A two-helix minibinder against a YdhG-like domain-containing protein

The starting design is a 76-residue minibinder that lays its first helix across a YdhG-like domain-containing protein. Every structure here is a computed model, and computation likewise decides whether a replacement strengthens binding, weakens it or leaves it alone.

Target: MAEGNHYSALVDEYISGFAPDVQVRLQVLRQIIREAAPNAEEKISYQMPTYAQHGNLVHFAAYKNHIGFYPAPSGIEAFRDELSVYKGAKGSVQFPLNQPLPEELIRRIVEFRVKENVEKAAEKKRKK

Starting design: SEQIQKNVEEAEQEFREDMTIVLDIVESKANEIEADKGKDSPGEHRRRVRRLKALKRRNKAQQRRKLRRKLRAILQ

This is the structural model for those sequences.
């Protein structure tokens, strides 16, 4: 039995609602995030898959023609140059479904967000 | 005090970041609804718009309540 690595049933249900090829892509994205953030809680927030460790890290959702990835404004800003080829906003970026996911870039963004949240949590403890 | 003010500023910054997520989600969903307008009946389109507005309101209210709770804890 796998006691230390539980996937959220609500995220399973979210993914199951899409076409099979989209489901595969979402599971790839999910796995990248879980590998980059192995201690994060997986849950649903804003009606989309969400990963949290000392606060929210990233969210994602599938739309008709793209996946929305939401690594917070700091994640977008830190990787602005590499994300410039994608449509985006202050706290989000769109990965078109007609292109491969930029898997290594996504991994680096999630790792950055984990480091950021862990360091902020450590700073708060020192100030107490 | 200066520490209380700093903690308030941090809570307000977190609120602004969370609100950005809410607005980006709403924008993505609005674009889908508009793209489907030619396929949806006018009644279906209106219902989807209404549900999106309700989602936006709920998510914004949730973030405002979260901020209020954090501020109350800081100021006690």
């Amino acid at each position: 039995m796998a006691e230390g690595n539980h996937y959220s049933a609500l995220v399973d249900e979210y993914i199951s609602g899409f076409a099979p090829d989209v489901q595969v892509r979402l599971q790839v994205l999910r796995q990248i995030i879980r590998e980059a953030a192995p201690n994060a809680e997986e849950k649903i927030s804003y009606q989309m898959p969400t990963y949290a460790q000392h606060g929210n890290l990233v969210h994602f959702a599938a739309y008709k023609n793209h996946i929305g990835f939401y690594p917070a404004p700091s994640g977008i800003e830190a990787f602005r140059d590499e994300l410039s080829v994608y449509k985006g906003a202050k706290g989000s970026v769109q990965f078109p479904l007609n292109q491969p996911l930029p898997e290594e870039l996504i991994r680096r963004i999630v790792e950055f967000r984990v480091k950021e949240n862990v360091e902020k949590a450590a700073e708060k403890k020192r100030k107490k | 005090s200066e520490q209380i003010q700093k903690n308030v500023e941090e809570a307000e910054q977190e609120f602004r970041e969370d609100m950005t997520i809410v607005l980006d989600i709403v924008e993505s969903k609005a674009n889908e609804i508009e793209a489907d307008k030619g396929k949806d009946s006018p009644g279906e389109h209106r219902r989807r718009v209404r549900r999106l507005k309700a989602l936006k309101r709920r998510n914004k209210a949730q973030q405002r309540r979260k901020l209020r709770r954090k501020l109350r804890a800081i100021l006690q």

Midway along that helix, binder Ile21, Val22 and Ile25 cover a patch made of target Tyr46, Met48, His59 and Tyr70. Binder Asp24 hydrogen-bonds to a neighbouring loop, while Ser28, Glu32 and Asp36 line up along target Tyr63 and Lys64. This design is the running best until a mutant outranks it, and only then are replacements carried forward.

What happens with E17L, V22D and I25W together? Binder Glu17 has no steady partner, Val22 rests on target Tyr46, and Ile25 touches target Tyr46, Met48 and Tyr70. The set is predicted to weaken binding, and the mutant cannot be placed reliably. A charge and a bulky ring may both fit this hydrophobic patch poorly, but their effects cannot be separated.

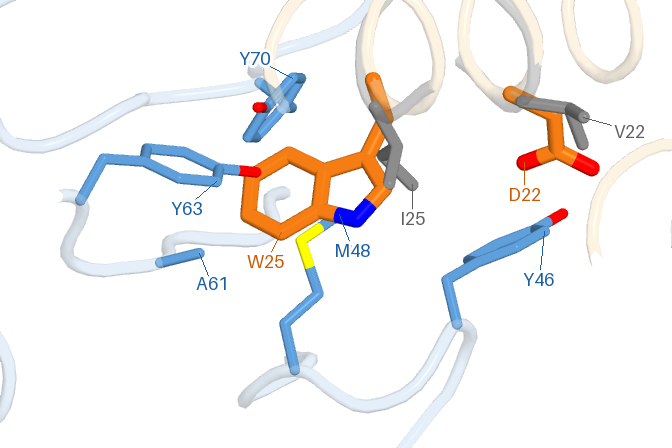
I25W and V22D laid onto the earlier pose near target Tyr46, Met48 and Tyr70, with old side chains gray, new ones orange and target residues blue. Each close-up shows one of several predicted models, with close polar atoms joined by dashes; only those that persist from model to model count as bonds in the text.

What does K6L do, given that binder Lys6 sits near another positive charge, target Lys127? Predicted binding stays about the same. The leucine finds no lasting contact, and the repulsion it removes was probably minor.

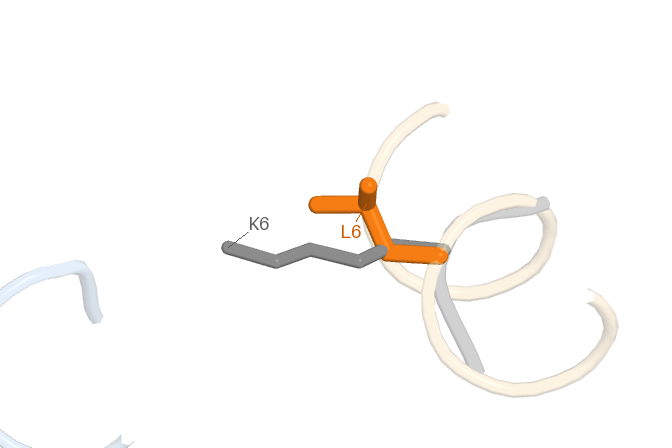
K6L, with the old binder laid onto the new pose and no target residue close enough to draw.

How about E14D with E32P? Binder Glu14 has no stable contact, whereas Glu32 leans on target Tyr63 and hydrogen-bonds to the backbone of target Lys64. Binding is predicted to weaken, and no dependable pose emerges. Proline disrupts helices and is the likelier cause, though neither replacement is tested alone.

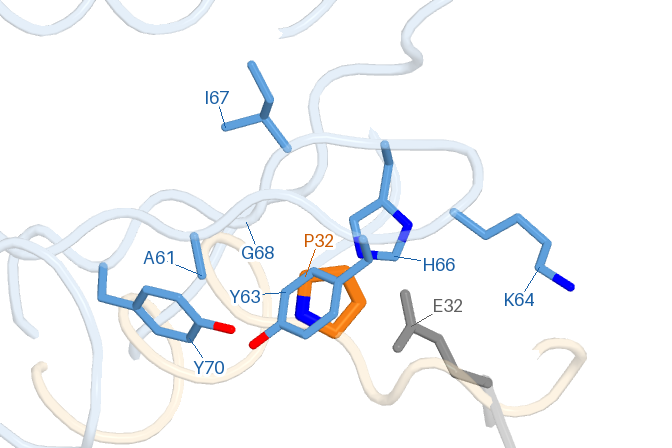
E32P laid onto the earlier pose, near target Tyr63, Lys64 and His66.

Does K39H matter, where binder Lys39 lies near the like charge of target Lys64? The prediction is essentially unchanged. The histidine has no regular partner, binder Lys29 meets target Tyr63, and binder Ile21 leaves target Tyr46. This repulsion, too, seems to cost little.

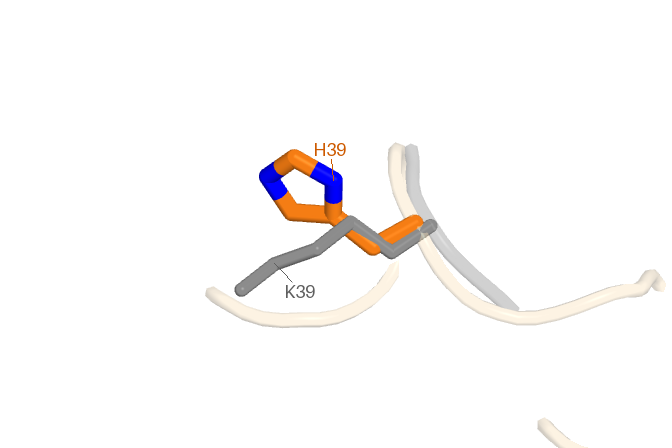
K39H, with the old binder laid onto the new pose and no target residue within drawing range.

What follows from D36R and N59L, when binder Asp36 forms a salt bridge with target Lys64 and binder Asn59 only grazes target Tyr46? Modelled binding holds level. The bridge disappears and binder Asp24 comes off target Tyr70, while the leucine settles against Tyr46. The losses and the gain may cancel, or each may be small.

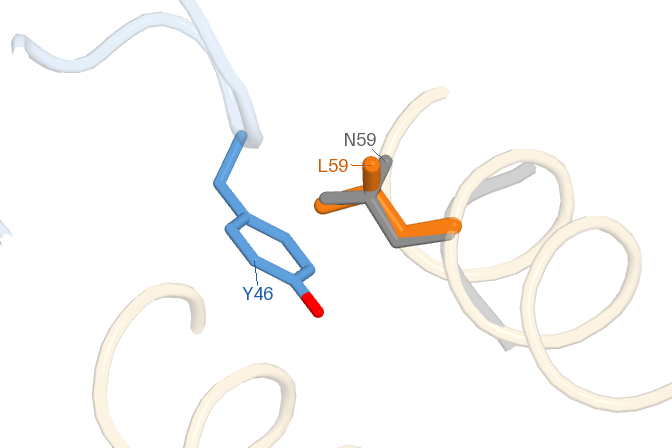
N59L beside target Tyr46.

Suppose binder Glu10, which just brushes target Lys124, is shortened by E10D: what then? Computed binding hardly moves. The aspartate forms a salt bridge with target Lys120, and binder Asp18 hydrogen-bonds to target Tyr46. Such polar pairings may only repay the cost of shedding water.

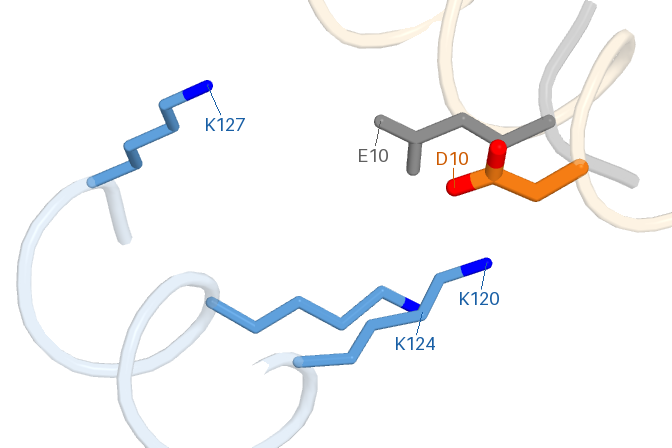
E10D with target Lys120, Lys124 and Lys127.

How does I25T fare, putting a smaller, more polar residue where isoleucine meets target Tyr46, Met48 and Tyr70? It is predicted to preserve binding. Threonine keeps Met48 and Tyr70 but gives up Tyr46, and binder Asp24 loses its bond to target Gly91. Reaching Tyr46 from here appears dispensable.

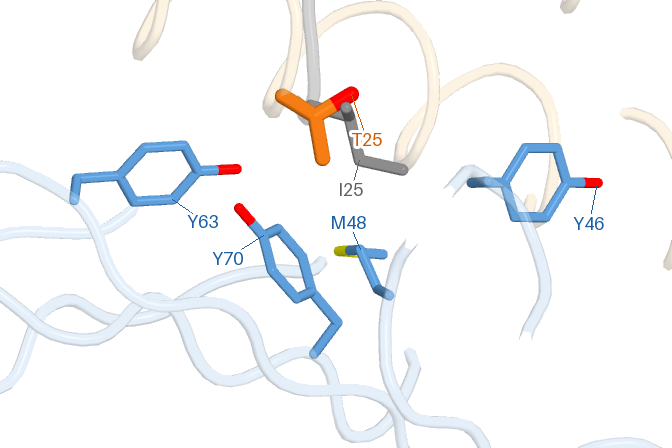
I25T among target Tyr46, Met48, Tyr63 and Tyr70.

And I25M, which offers that same patch a longer, unbranched side chain? This replacement is predicted to strengthen binding greatly, and the mutant becomes the running best. Methionine touches target Met48 and Tyr70, and binder Ile21 now reaches Tyr70 too. Threonine has the same partners, so the difference probably lies in fit: a flexible chain may nestle where branched isoleucine and threonine cannot.

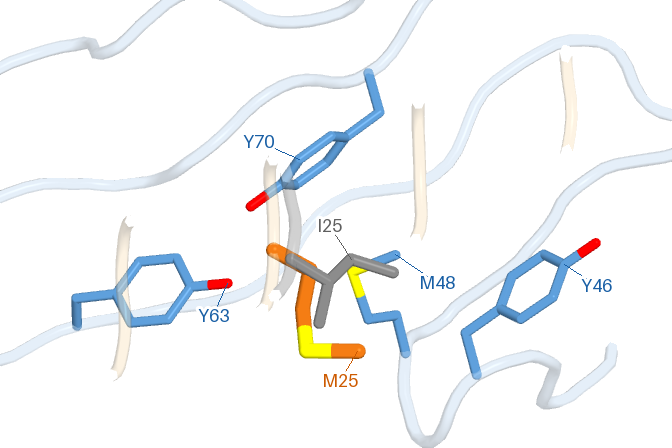
I25M among target Tyr46, Met48, Tyr63 and Tyr70.

What comes of T20S, which trims a methyl group from a threonine lying against target Pro73 and Lys90? Expected binding is much as before. Serine loses both contacts, and binder Asp24 trades its bonds to the target's loop backbone for one to Tyr70, while binder Ile21 gains target Met48. The threonine's packing seems easy to do without.

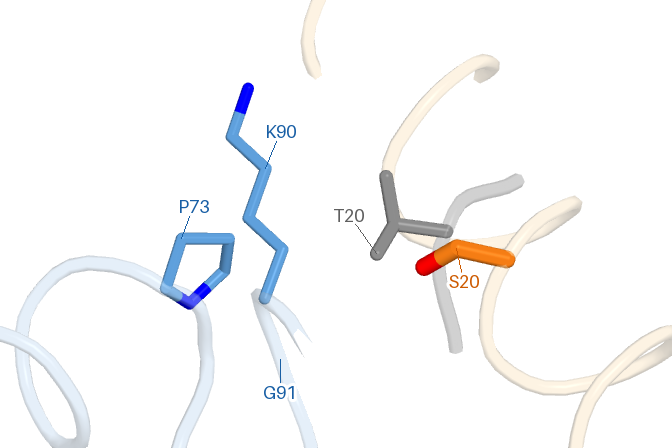
T20S near target Pro73, Lys90 and Gly91.

What would E32D do, shortening a glutamate that lies against target Tyr63 and Lys64 and bonds to the latter's backbone? Stronger binding is predicted, and Asp32 joins Met25 in the running best. Aspartate keeps the same contacts, and binder Ala35 gains target Lys64, although binder Thr20 loses its packing and Asp24 its bond to target Gly91. The shorter acid may draw this part of the helix closer to the loop.

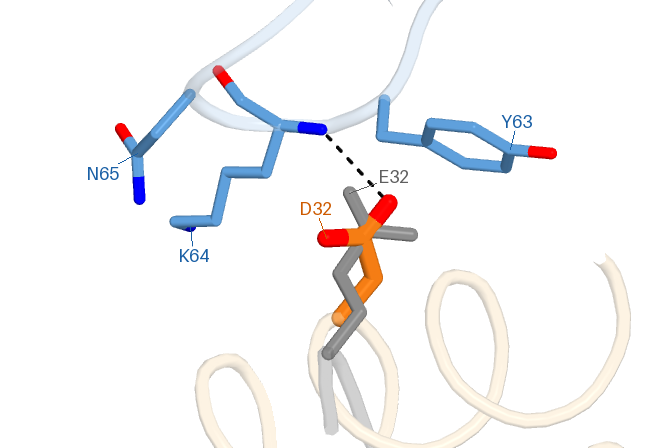
E32D with target Tyr63, Lys64 and Asn65.

How does that loop receive D32F, an aromatic ring in place of the aspartate held against target Tyr63 and Lys64? Binding is predicted to weaken sharply, so Asp32 stays. Phenylalanine touches both residues but lacks the backbone hydrogen bond, while binder Ala35 leaves target Lys64 and binder Leu55 leaves target Gln47. The site apparently suits a small hydrogen-bond acceptor better than a bulky ring.

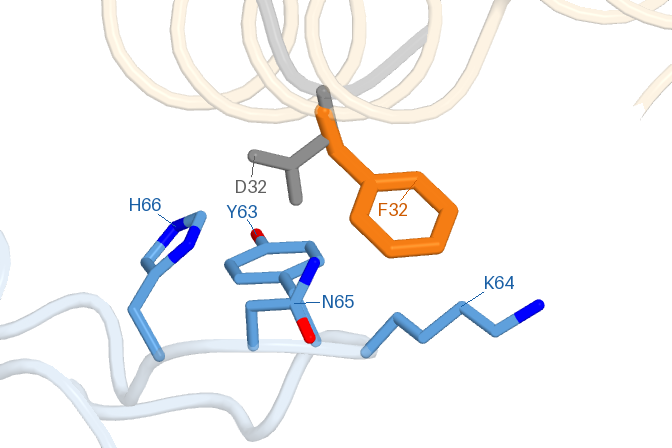
D32F, with the old binder laid onto the new pose, near target Tyr63, Lys64, Asn65 and His66.

What about D24E with Q63I? Binder Asp24 touches target Tyr70 and hydrogen-bonds to Ser92, and binder Gln63 lies against target Tyr46 and bonds to it. The pair is predicted to strengthen binding, and both are kept. Glu24 rests on target Ala89 and Gly91, bonding to the backbone of Lys90, Gly91 and Ser92 and to the serine side chain. Ile63 retains only the packing on Tyr46. Binder Asn59 gains target Tyr46 and Gln47, and binder Thr20 regains Lys90, while binder Ile21 and Ala35 part from Tyr46 and Lys64, respectively. The longer acid plausibly reaches the loop better, but neither replacement can be credited alone.

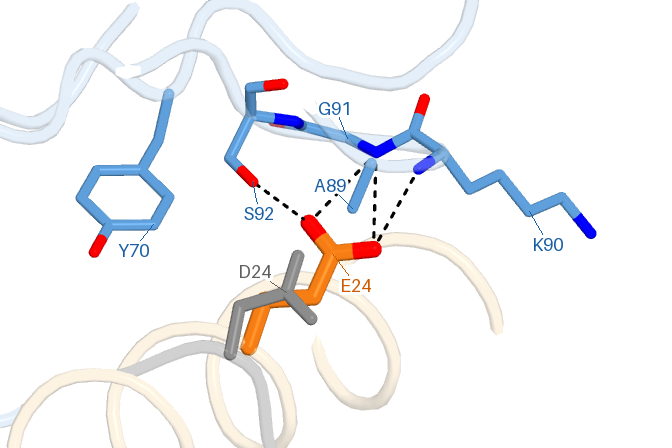
D24E with target Tyr70, Ala89, Lys90, Gly91 and Ser92.

Where do E10F, E17D and D40V lead? Binder Glu10 now has a salt bridge with target Lys124, Glu17 touches target Pro73, and Asp40, in the binder's loop, has no steady partner. Predicted binding strengthens, and all three enter the running best. Phe10 lies across target Lys120, Glu123 and Lys124, Asp17 keeps Pro73, and Val40 stays free. Binder Gln3, Asn7 and Glu14 also engage that target helix. The ring may suit the hydrocarbon stems of those charged residues, though its effect is not isolated.

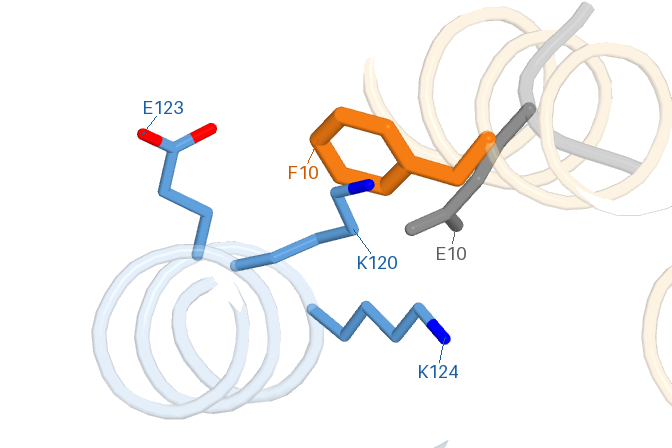
E10F with target Lys120, Glu123 and Lys124.

What if F10M replaces that ring on the target helix, alongside A30M and A54R at binder positions without stable contacts? The mutant is predicted to bind about equally well. Met10 keeps target Glu123 and Lys124 but not Lys120, and the other two remain unengaged. This suggests that position 10 need not be aromatic.

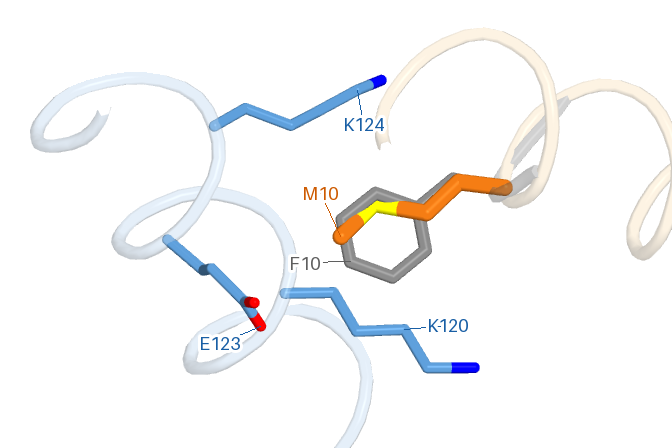
F10M with target Lys120, Glu123 and Lys124.

Do Q3T and T20E shift anything? Binder Gln3 bonds to the backbone of target Glu123 and touches Lys127, while binder Thr20 rests on target Lys90. No appreciable change in binding is predicted. Thr3 loses the bond but keeps Lys127, and Glu20 meets Lys90 without forming a salt bridge. Both positions look tolerant, unless their effects offset each other.

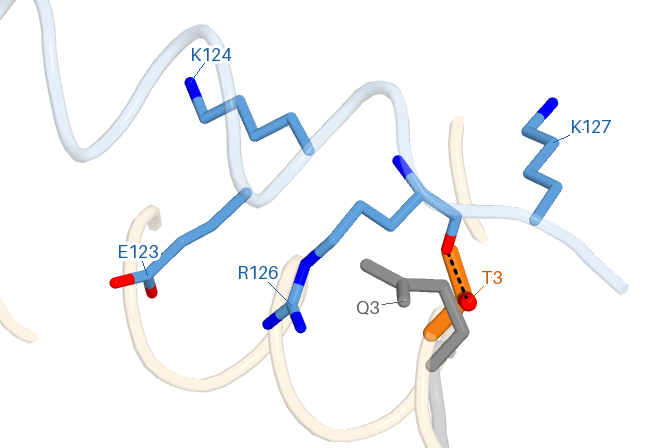
Q3T near target Glu123, Lys124, Arg126 and Lys127.

What is the effect of N7W, a large ring in place of an asparagine resting on target Lys124? Modelled binding remains comparable. Tryptophan keeps the contact and bonds to that lysine's backbone, but Lys124 loses both its salt bridge with binder Glu14 and its like-charged neighbour, binder Lys70. The exchanges may simply balance.

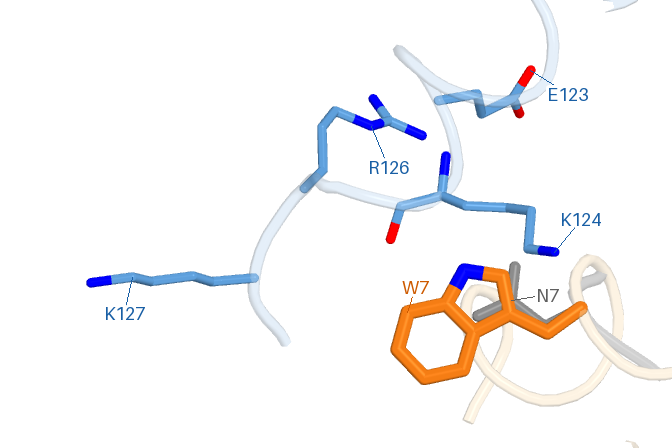
N7W near target Glu123, Lys124, Arg126 and Lys127.

The best design overall carries E10F, E17D, D24E, I25M, E32D, D40V and Q63I. It is predicted to bind far more strongly than the start, with a confidently modelled interface.

Its sequence: SEQIQKNVEFAEQEFRDDMTIVLEMVESKANDIEADKGKVSPGEHRRRVRRLKALKRRNKAQIRRKLRRKLRAILQ

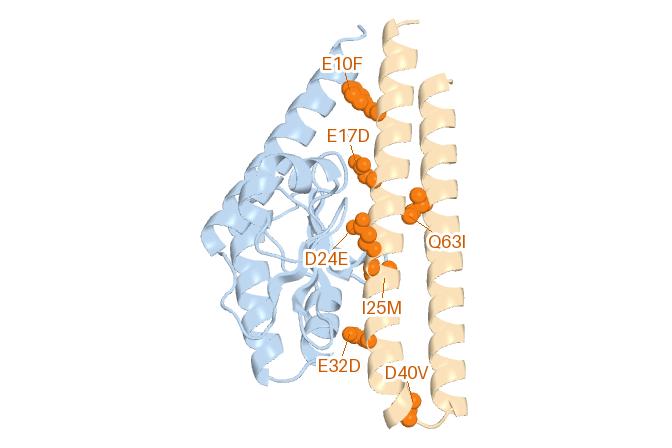
The whole final complex, with the target pale blue, the binder pale orange and side chains that differ from the start as orange spheres.

So what does this target want from a binder? The predictions most clearly favor methionine at binder position 25, against target Met48 and Tyr70, and a short acid at position 32, bonded to the backbone of target Lys64. In the model, hydrophobic binder Ile21 and Val22 complete the central patch, while Asp18 and the second helix gather around target Tyr46.

With less certainty, because the replacements come in groups, the predictions favor glutamate at binder position 24, reaching the target backbone from Lys90 to Ser92, and a sizeable hydrophobic residue at position 10, phenylalanine or methionine, against target Glu123 and Lys124. They give little reward for removing peripheral like charges or merely adding polar contacts. They argue against a bulky ring at position 32 and, more tentatively, against proline there or an acid at 22 combined with tryptophan at 25.